User: The surface this binder covers is a mostly helical patch, edged by a loop, on a bacterial STAS/SEC14 domain-containing protein.

Target: MSLNREWRHGEQQAWFEAPDILWARFRGAITLETSVWSCGVYREMADAQRFYLAADITDSHLSPESRRYLVDHAQAGWFLGVVYIGAAMEQKATTKSLMVGAMLSGGMRLDTAYVDSAEEARAWIARHREAAARTG

Starting binder: DEADAFELVVDLIFEEVERYFRKLREEEGMSPEEAARIAIRILYKYLYYALDDDDDDDDEELVEIFIEVLLERLRLLY

Modelled complex:
């Protein structure tokens, strides 16, 4: 079963690519309202299946309250893995803290990668799927 | 530069570690030493993935340095 769905909230977009990739595109200042929206999208997807999140965060900035909301409400168990696309140095710091917070609250590992393009994100996801199949 | 980036990562991650440490102290009633040990043990388990920006083999050494910095900061909260 596959979901071919699209979500939008202002300049932010998310869309599902079968079998298990949720793409998200964030731009500009990411407000608390946007974080509430994105968690809603992730929760809706997680109700159906775990998924890879491939998040393009190029030229975006996560506000402190938005980061706090994501740490408090996003669940590591929703994701098979998370790939950030286009992160500058400050964004890597903020998203690493976000991933650590999620892992501390969830008590589980969450594999994360930083890449420069959607094509690289797909490659990482493909390798991750193969590694999981071999070990599991 | 890398020193500035390291400090930013330390600052932001310590915010999450401090919240968890305080949770252990306040909700579980742990001593500061016990809470710090548990918070760092869990963090050590996951920190390798949080600090890995590439396939650099030096990540294990960075994790050890990072852990010592976090422990030092936690001791200031005792």
């Amino acid at each position: 079963m596959s979901l071919n769905r699209e979500w939008r909230h202002g300049e932010q977009q998310a869309w599902f690519e079968a079998p298990d990739i949720l793409w998200a595109r964030f731009r500009g200042a990411i407000t608390l309202e946007t974080s509430v929206w994105s968690c809603g999208v992730y929760r809706e997807m997680a109700d159906a299946q775990r998924f890879y999140l491939a998040a393009d965060i190029t030229d975006s900035h996560l506000s402190p309250e938005s980061r706090r909301y994501l740490v408090d409400h996003a669940q590591a168990g929703w994701f098979l893995g998370v790939v950030y696309i286009g992160a500058a140095m400050e964004q890597k710091a903020t998203t690493k803290s976000l991933m650590v917070g999620a892992m501390l609250s969830g008590g589980m590992r969450l594999d994360t990668a930083y890449v420069d393009s959607a094509e690289e994100a797909r490659a990482w996801i493909a390798r991750h799927r193969e590694a999981a199949a071999r070990t599991g | 530069d890398e020193a500035d980036a390291f400090e930013l990562v330390v600052d932001l991650i310590f915010e999450e570690v401090e919240r968890y440490f305080r949770k252990l102290r306040e909700e579980e009633g742990m001593s500061p030493e016990e809470a710090a040990r548990i918070a760092i043990r869990i963090l050590y388990k996951y920190l390798y993935y949080a600090l890995d920006d590439d396939d650099d083999d030096d990540d294990e050494e960075l994790v050890e340095i990072f852990i010592e910095v976090l422990l030092e900061r936690l001791r200031l909260l005792y």

Reply: Every structure and outcome here comes from computer prediction, with nothing measured in a laboratory.

User: The first candidate puts glutamine in place of Ile13 and methionine in place of Tyr20, on the binder's first helix. Ile13 touches target Ser97 and Val100, and Tyr20 touches target Leu104. Does this damage binding?

Reply: It does; predicted binding suffers, and no reliable pose emerges. Either edit may weaken hydrophobic packing. The starting design remains the current lead.

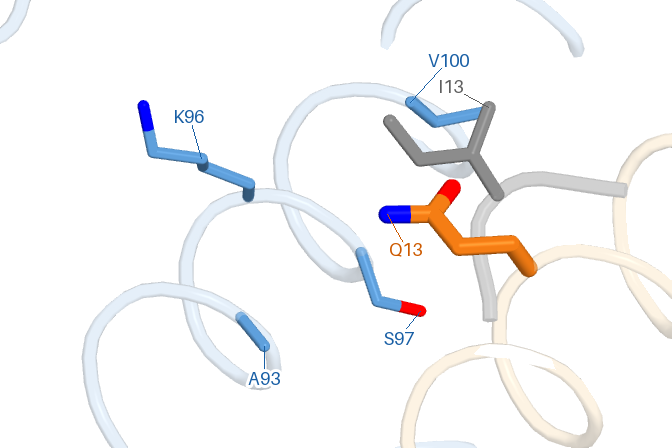
Glutamine (orange) in place of Ile13 (gray), near target Ser97 and Val100 (blue). These views use one predicted model apiece and draw its polar contacts as dashes; a bond that most other predictions lack is treated as absent in the text.

User: Next comes lysine in place of Arg19, which lies against target Arg68 and pairs with Asp72, plus phenylalanine in place of second-helix Leu51, which grazes target Lys96. Is this a stronger binder?

Reply: No, it's predicted to be weaker, with its placement uncertain. Lysine keeps the charge but may lack arginine's reach, though either edit could be responsible.

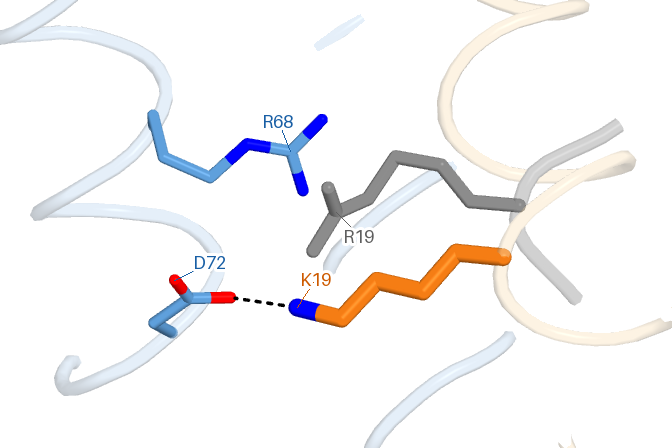
Lysine in place of Arg19, near target Arg68 and Asp72.

User: Characterise valine in place of Ala50 with serine in place of Asp53. Both old residues engage target Lys96, by a backbone hydrogen bond and a salt bridge respectively.

Reply: Strongly favourable: predicted binding improves greatly, making this the current lead. Val50 keeps the hydrogen bond and adds packing against target Lys96 and Val100, while Ser53 has no lasting partner. Fuller hydrophobic packing may help, but neither edit is isolated.

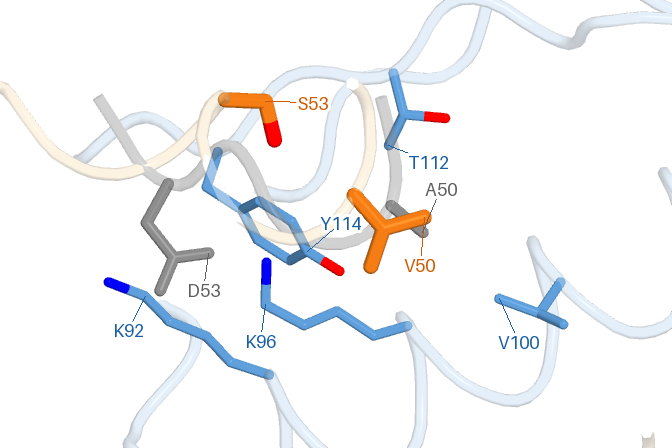
Valine in place of Ala50 and serine in place of Asp53, near target Lys96, Val100 and Tyr114.

User: Would glutamine in place of Tyr49, with lysine in place of loop residue Asp54, outcompete the current lead? Tyr49 rests on target Arg109; Asp54 brushes target Lys92 and Tyr114.

Reply: No, it's expected to lose. Gln49 hydrogen-bonds to target Arg109 and the Leu110 backbone, while Lys54 finds no steady partner. Losing the ring, or adding positive charge near target Lys92, may outweigh those bonds.

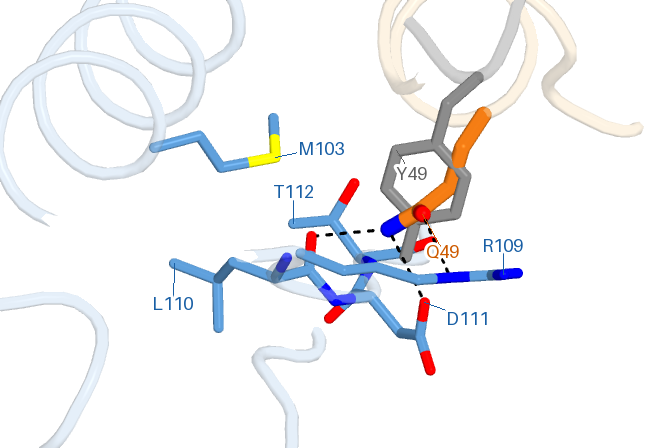
Glutamine in place of Tyr49, near target Arg109 and Leu110.

User: Assess whether asparagine in place of Glu16 with methionine in place of Tyr46 harms binding. Glu16 forms salt bridges with target Arg67 and Arg68 and touches Val71, Ser97 and Gly101. Tyr46 lies against target Met103, Met108 and Arg109.

Reply: It does; predicted binding suffers badly, leaving no dependable pose. Two well-connected positions change together, so the cause is unclear.

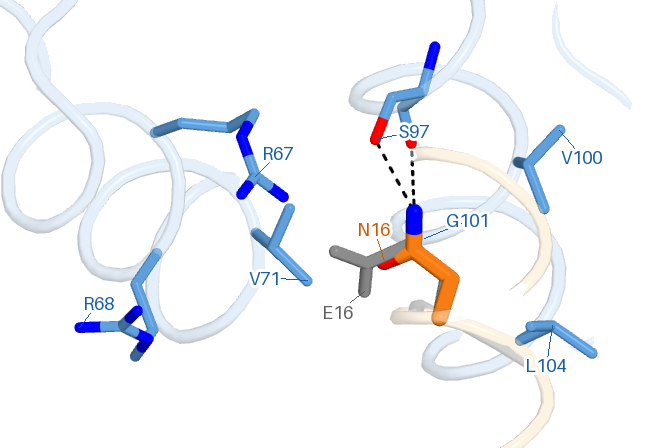
Asparagine in place of Glu16, near target Arg67, Arg68 and Val71.

User: Does tryptophan in place of Glu16, with histidine in place of Arg19, bind more strongly? The old pair engages target Arg67, Arg68 and Asp72.

Reply: No, it's predicted to be far weaker and cannot be placed confidently. Tryptophan may crowd the target helix, and histidine may fall short of target Asp72.

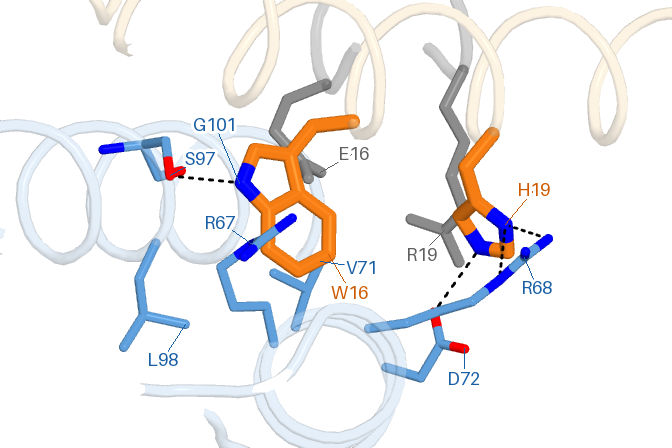
Tryptophan in place of Glu16 and histidine in place of Arg19, near target Arg67, Arg68 and Asp72.

User: Characterise glutamate in place of Leu12 with leucine in place of Tyr20. The old residues contact target Ala93 and Leu104 respectively.

Reply: Very unfavourable: predicted binding drops sharply, without a trustworthy pose. Burying a charge could be costly, as could losing the tyrosine ring.

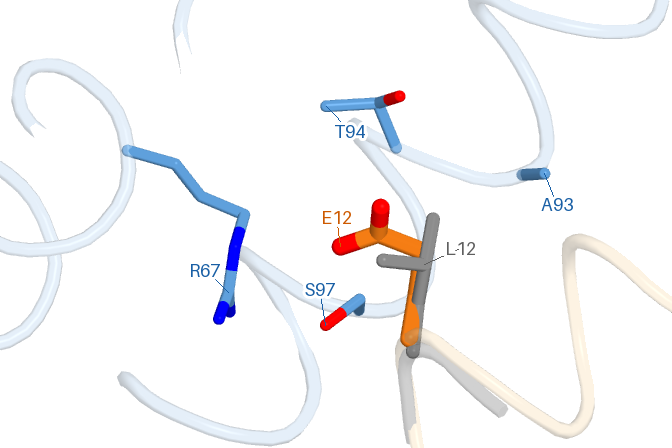
Glutamate in place of Leu12, near target Ala93 and Thr94.

User: Would serine alone in place of Glu16, the partner of target Arg67 and Arg68, outcompete the current lead?

Reply: Plausibly not; the predictions look evenly matched, so the lead stays. Ser16 touches target Val71 and hydrogen-bonds to the Ser97 backbone. Glu16's salt bridges seem dispensable, perhaps because binder Glu15 also serves those arginines.

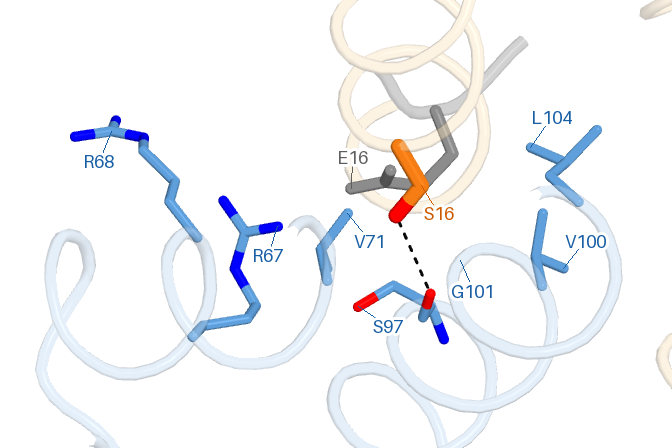
Serine in place of Glu16, near target Val71 and Ser97.

User: Does histidine in place of Glu16, beside those same target arginines, damage binding?

Reply: It does, severely, in the prediction, and no convincing pose remains. Since serine is tolerated, shape probably matters more than lost charge: a ring may not fit against target Val71 and Gly101.

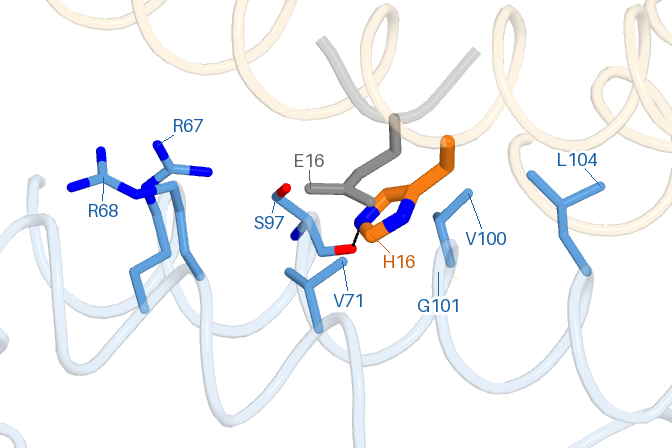
Histidine in place of Glu16, near target Arg67, Val71 and Gly101.

User: Does alanine in place of Val9, which sits on target Ala93, make a stronger binder?

Reply: Yes, it's predicted to be stronger and becomes the current lead. Ala9 keeps that contact, binder Glu2 reaches target Met89, and binder Leu12 shifts from target Ala93 to Thr94. Some other contacts lapse, but the smaller side chain may let the helices settle together better.

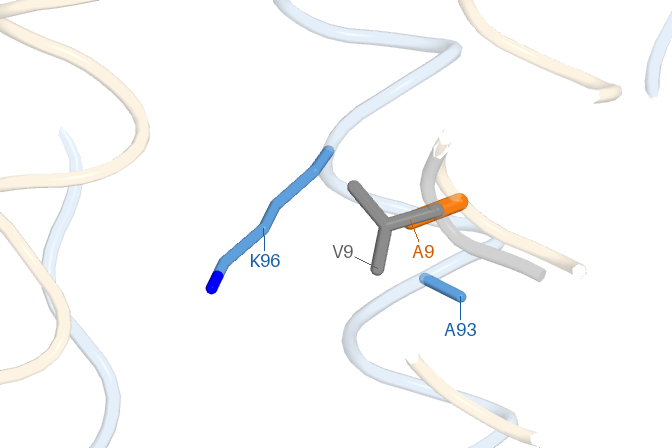
Alanine in place of Val9, near target Ala93 and Lys96.

User: Characterise glutamine in place of Glu2, which touches target Met89, with methionine in place of Leu12, which touches target Arg67 and Thr94.

Reply: Unfavourable: predicted binding suffers. Both keep their partners, so the contacts don't explain the loss.

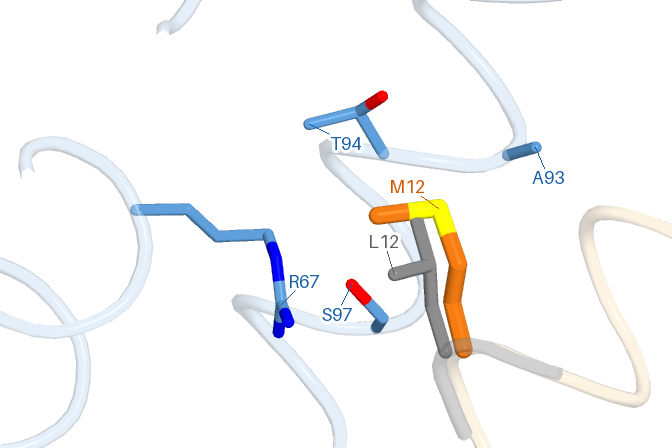
Methionine in place of Leu12, near target Arg67 and Thr94.

User: Would tyrosine in place of Leu51, which only skims target Lys96, outcompete the current lead?

Reply: Yes, it's expected to, and it takes over. Tyr51 packs against target Lys96, and binder Tyr46 trades target Arg109 for Leu104. A ring along lysine's hydrocarbon stem plausibly helps, despite some packing lost elsewhere.

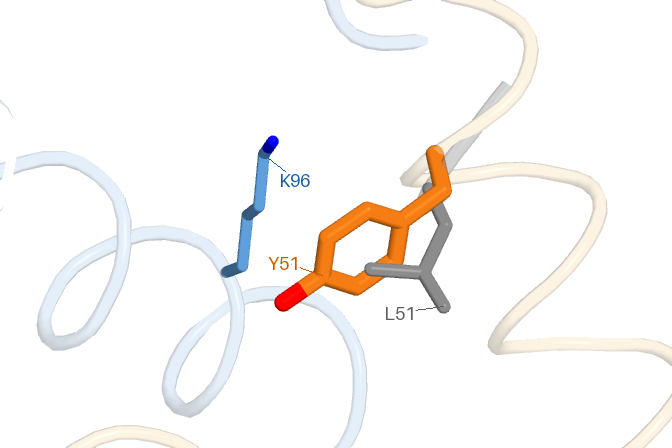
Tyrosine in place of Leu51, near target Lys96.

User: Assess whether phenylalanine in place of Ile13 with glycine in place of Ser53 hurts binding. The old residues touch target Ser97 and Thr112 respectively.

Reply: It doesn't; predicted binding improves, and both edits join the current lead. Phe13 covers target Lys96 as well as Ser97, and Gly53 makes a backbone-to-backbone hydrogen bond with Tyr114 on a target strand. Broader packing, glycine's close approach, or both may contribute.

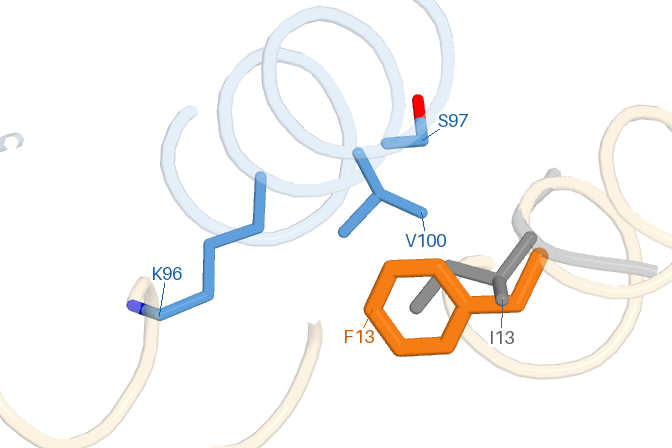
Phenylalanine in place of Ile13, near target Lys96 and Ser97.

User: Is binding stronger with serine in place of Ile42 and glutamate in place of Tyr49? Ile42 grazes target Leu104; Tyr49 rests on target Met103 and Arg109.

Reply: No, it's predicted to be much weaker. Ser42 only brushes target Met103 and Leu104, Glu49 scarcely reaches target Arg109, and binder Tyr46 loses target Leu104 and Met108. Packing beside the target loop seems to loosen.

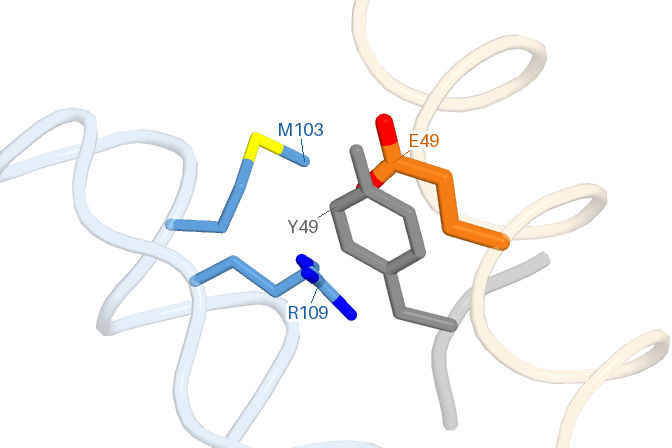
Glutamate in place of Tyr49, near target Met103 and Arg109.

User: Characterise arginine in place of Lys23, which has no steady partner, with glutamate in place of Tyr49, again at target Met103 and Arg109.

Reply: Unfavourable: predicted binding suffers. Arg23 hydrogen-bonds to the target Leu104 backbone and Glu49 forms a salt bridge with target Arg109, but these apparently cannot repay the lost ring and Tyr46's repeated losses.

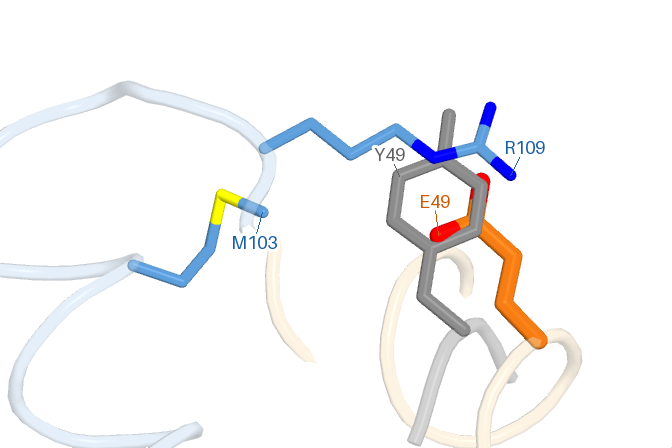
Glutamate in place of Tyr49, beside target Met103 and Arg109.

User: Would arginine in place of Glu7, with serine in place of Gly53, outcompete the current lead? Glu7 has no lasting target contact; Gly53 bonds to target Tyr114.

Reply: No, it's expected to lose. Neither new residue holds a partner, and the Tyr114 bond disappears. That suggests glycine matters, though Arg7 could contribute.

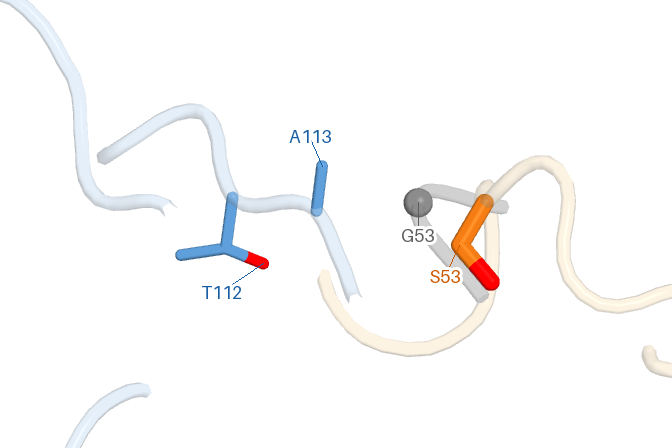
Serine in place of Gly53, near target Thr112 and Ala113.

User: Does glutamate alone in place of Tyr49, the neighbour of target Met103 and Arg109, damage binding?

Reply: It does; predicted binding suffers greatly. Glu49 pairs with target Arg109 but leaves Met103, and binder Tyr46 again loses target Leu104 and Met108. The Tyr49 ring probably supports this whole patch. The milder loss with Arg23 hints that it partly compensates.

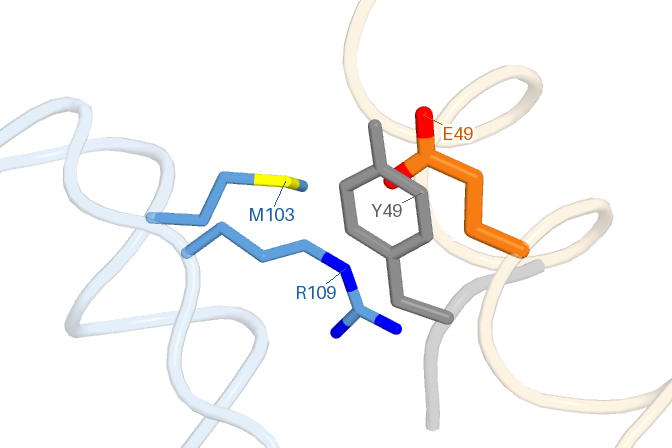
Glutamate alone in place of Tyr49, near target Met103 and Arg109.

User: Which design comes out best?

Reply: The current lead, with Ala9, Phe13, Val50, Tyr51 and Gly53. Its modelled interface is confident, and its predicted binding far exceeds the start's.

Final binder: DEADAFELAVDLFFEEVERYFRKLREEEGMSPEEAARIAIRILYKYLYYVYDGDDDDDDEELVEIFIEVLLERLRLLY

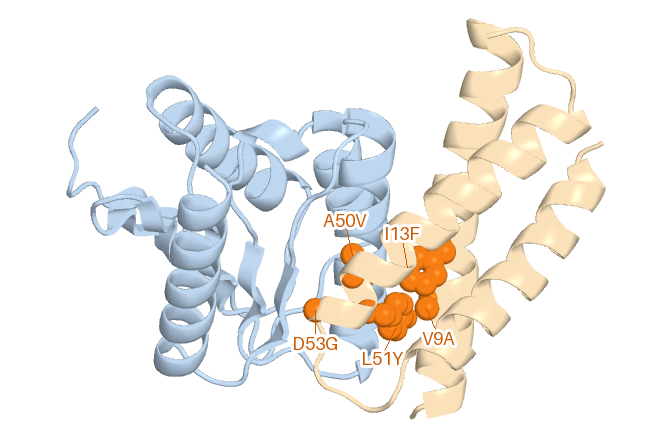
The final complex, with the target pale blue, the binder pale orange and changed side chains as orange spheres.

User: What does this target want from a binder?

Reply: The predictions favour close packing along the target helix from Met89 to Leu104. That means a small residue at binder position 9, tyrosine at 51 and, on evidence from paired edits, Phe13 and Val50 around target Lys96. They also favour Tyr49 beside Tyr46 at the target loop, and probably glycine at 53 for the backbone bond to target Tyr114.

Position 16 accepts glutamate or serine near target Arg67 and Arg68. Leu12, Arg19 and Tyr20 look worth keeping, although none is changed alone. The predictions argue against rings at 16, probably against charge at 12, and against trading Tyr49's aromatic packing for a salt bridge.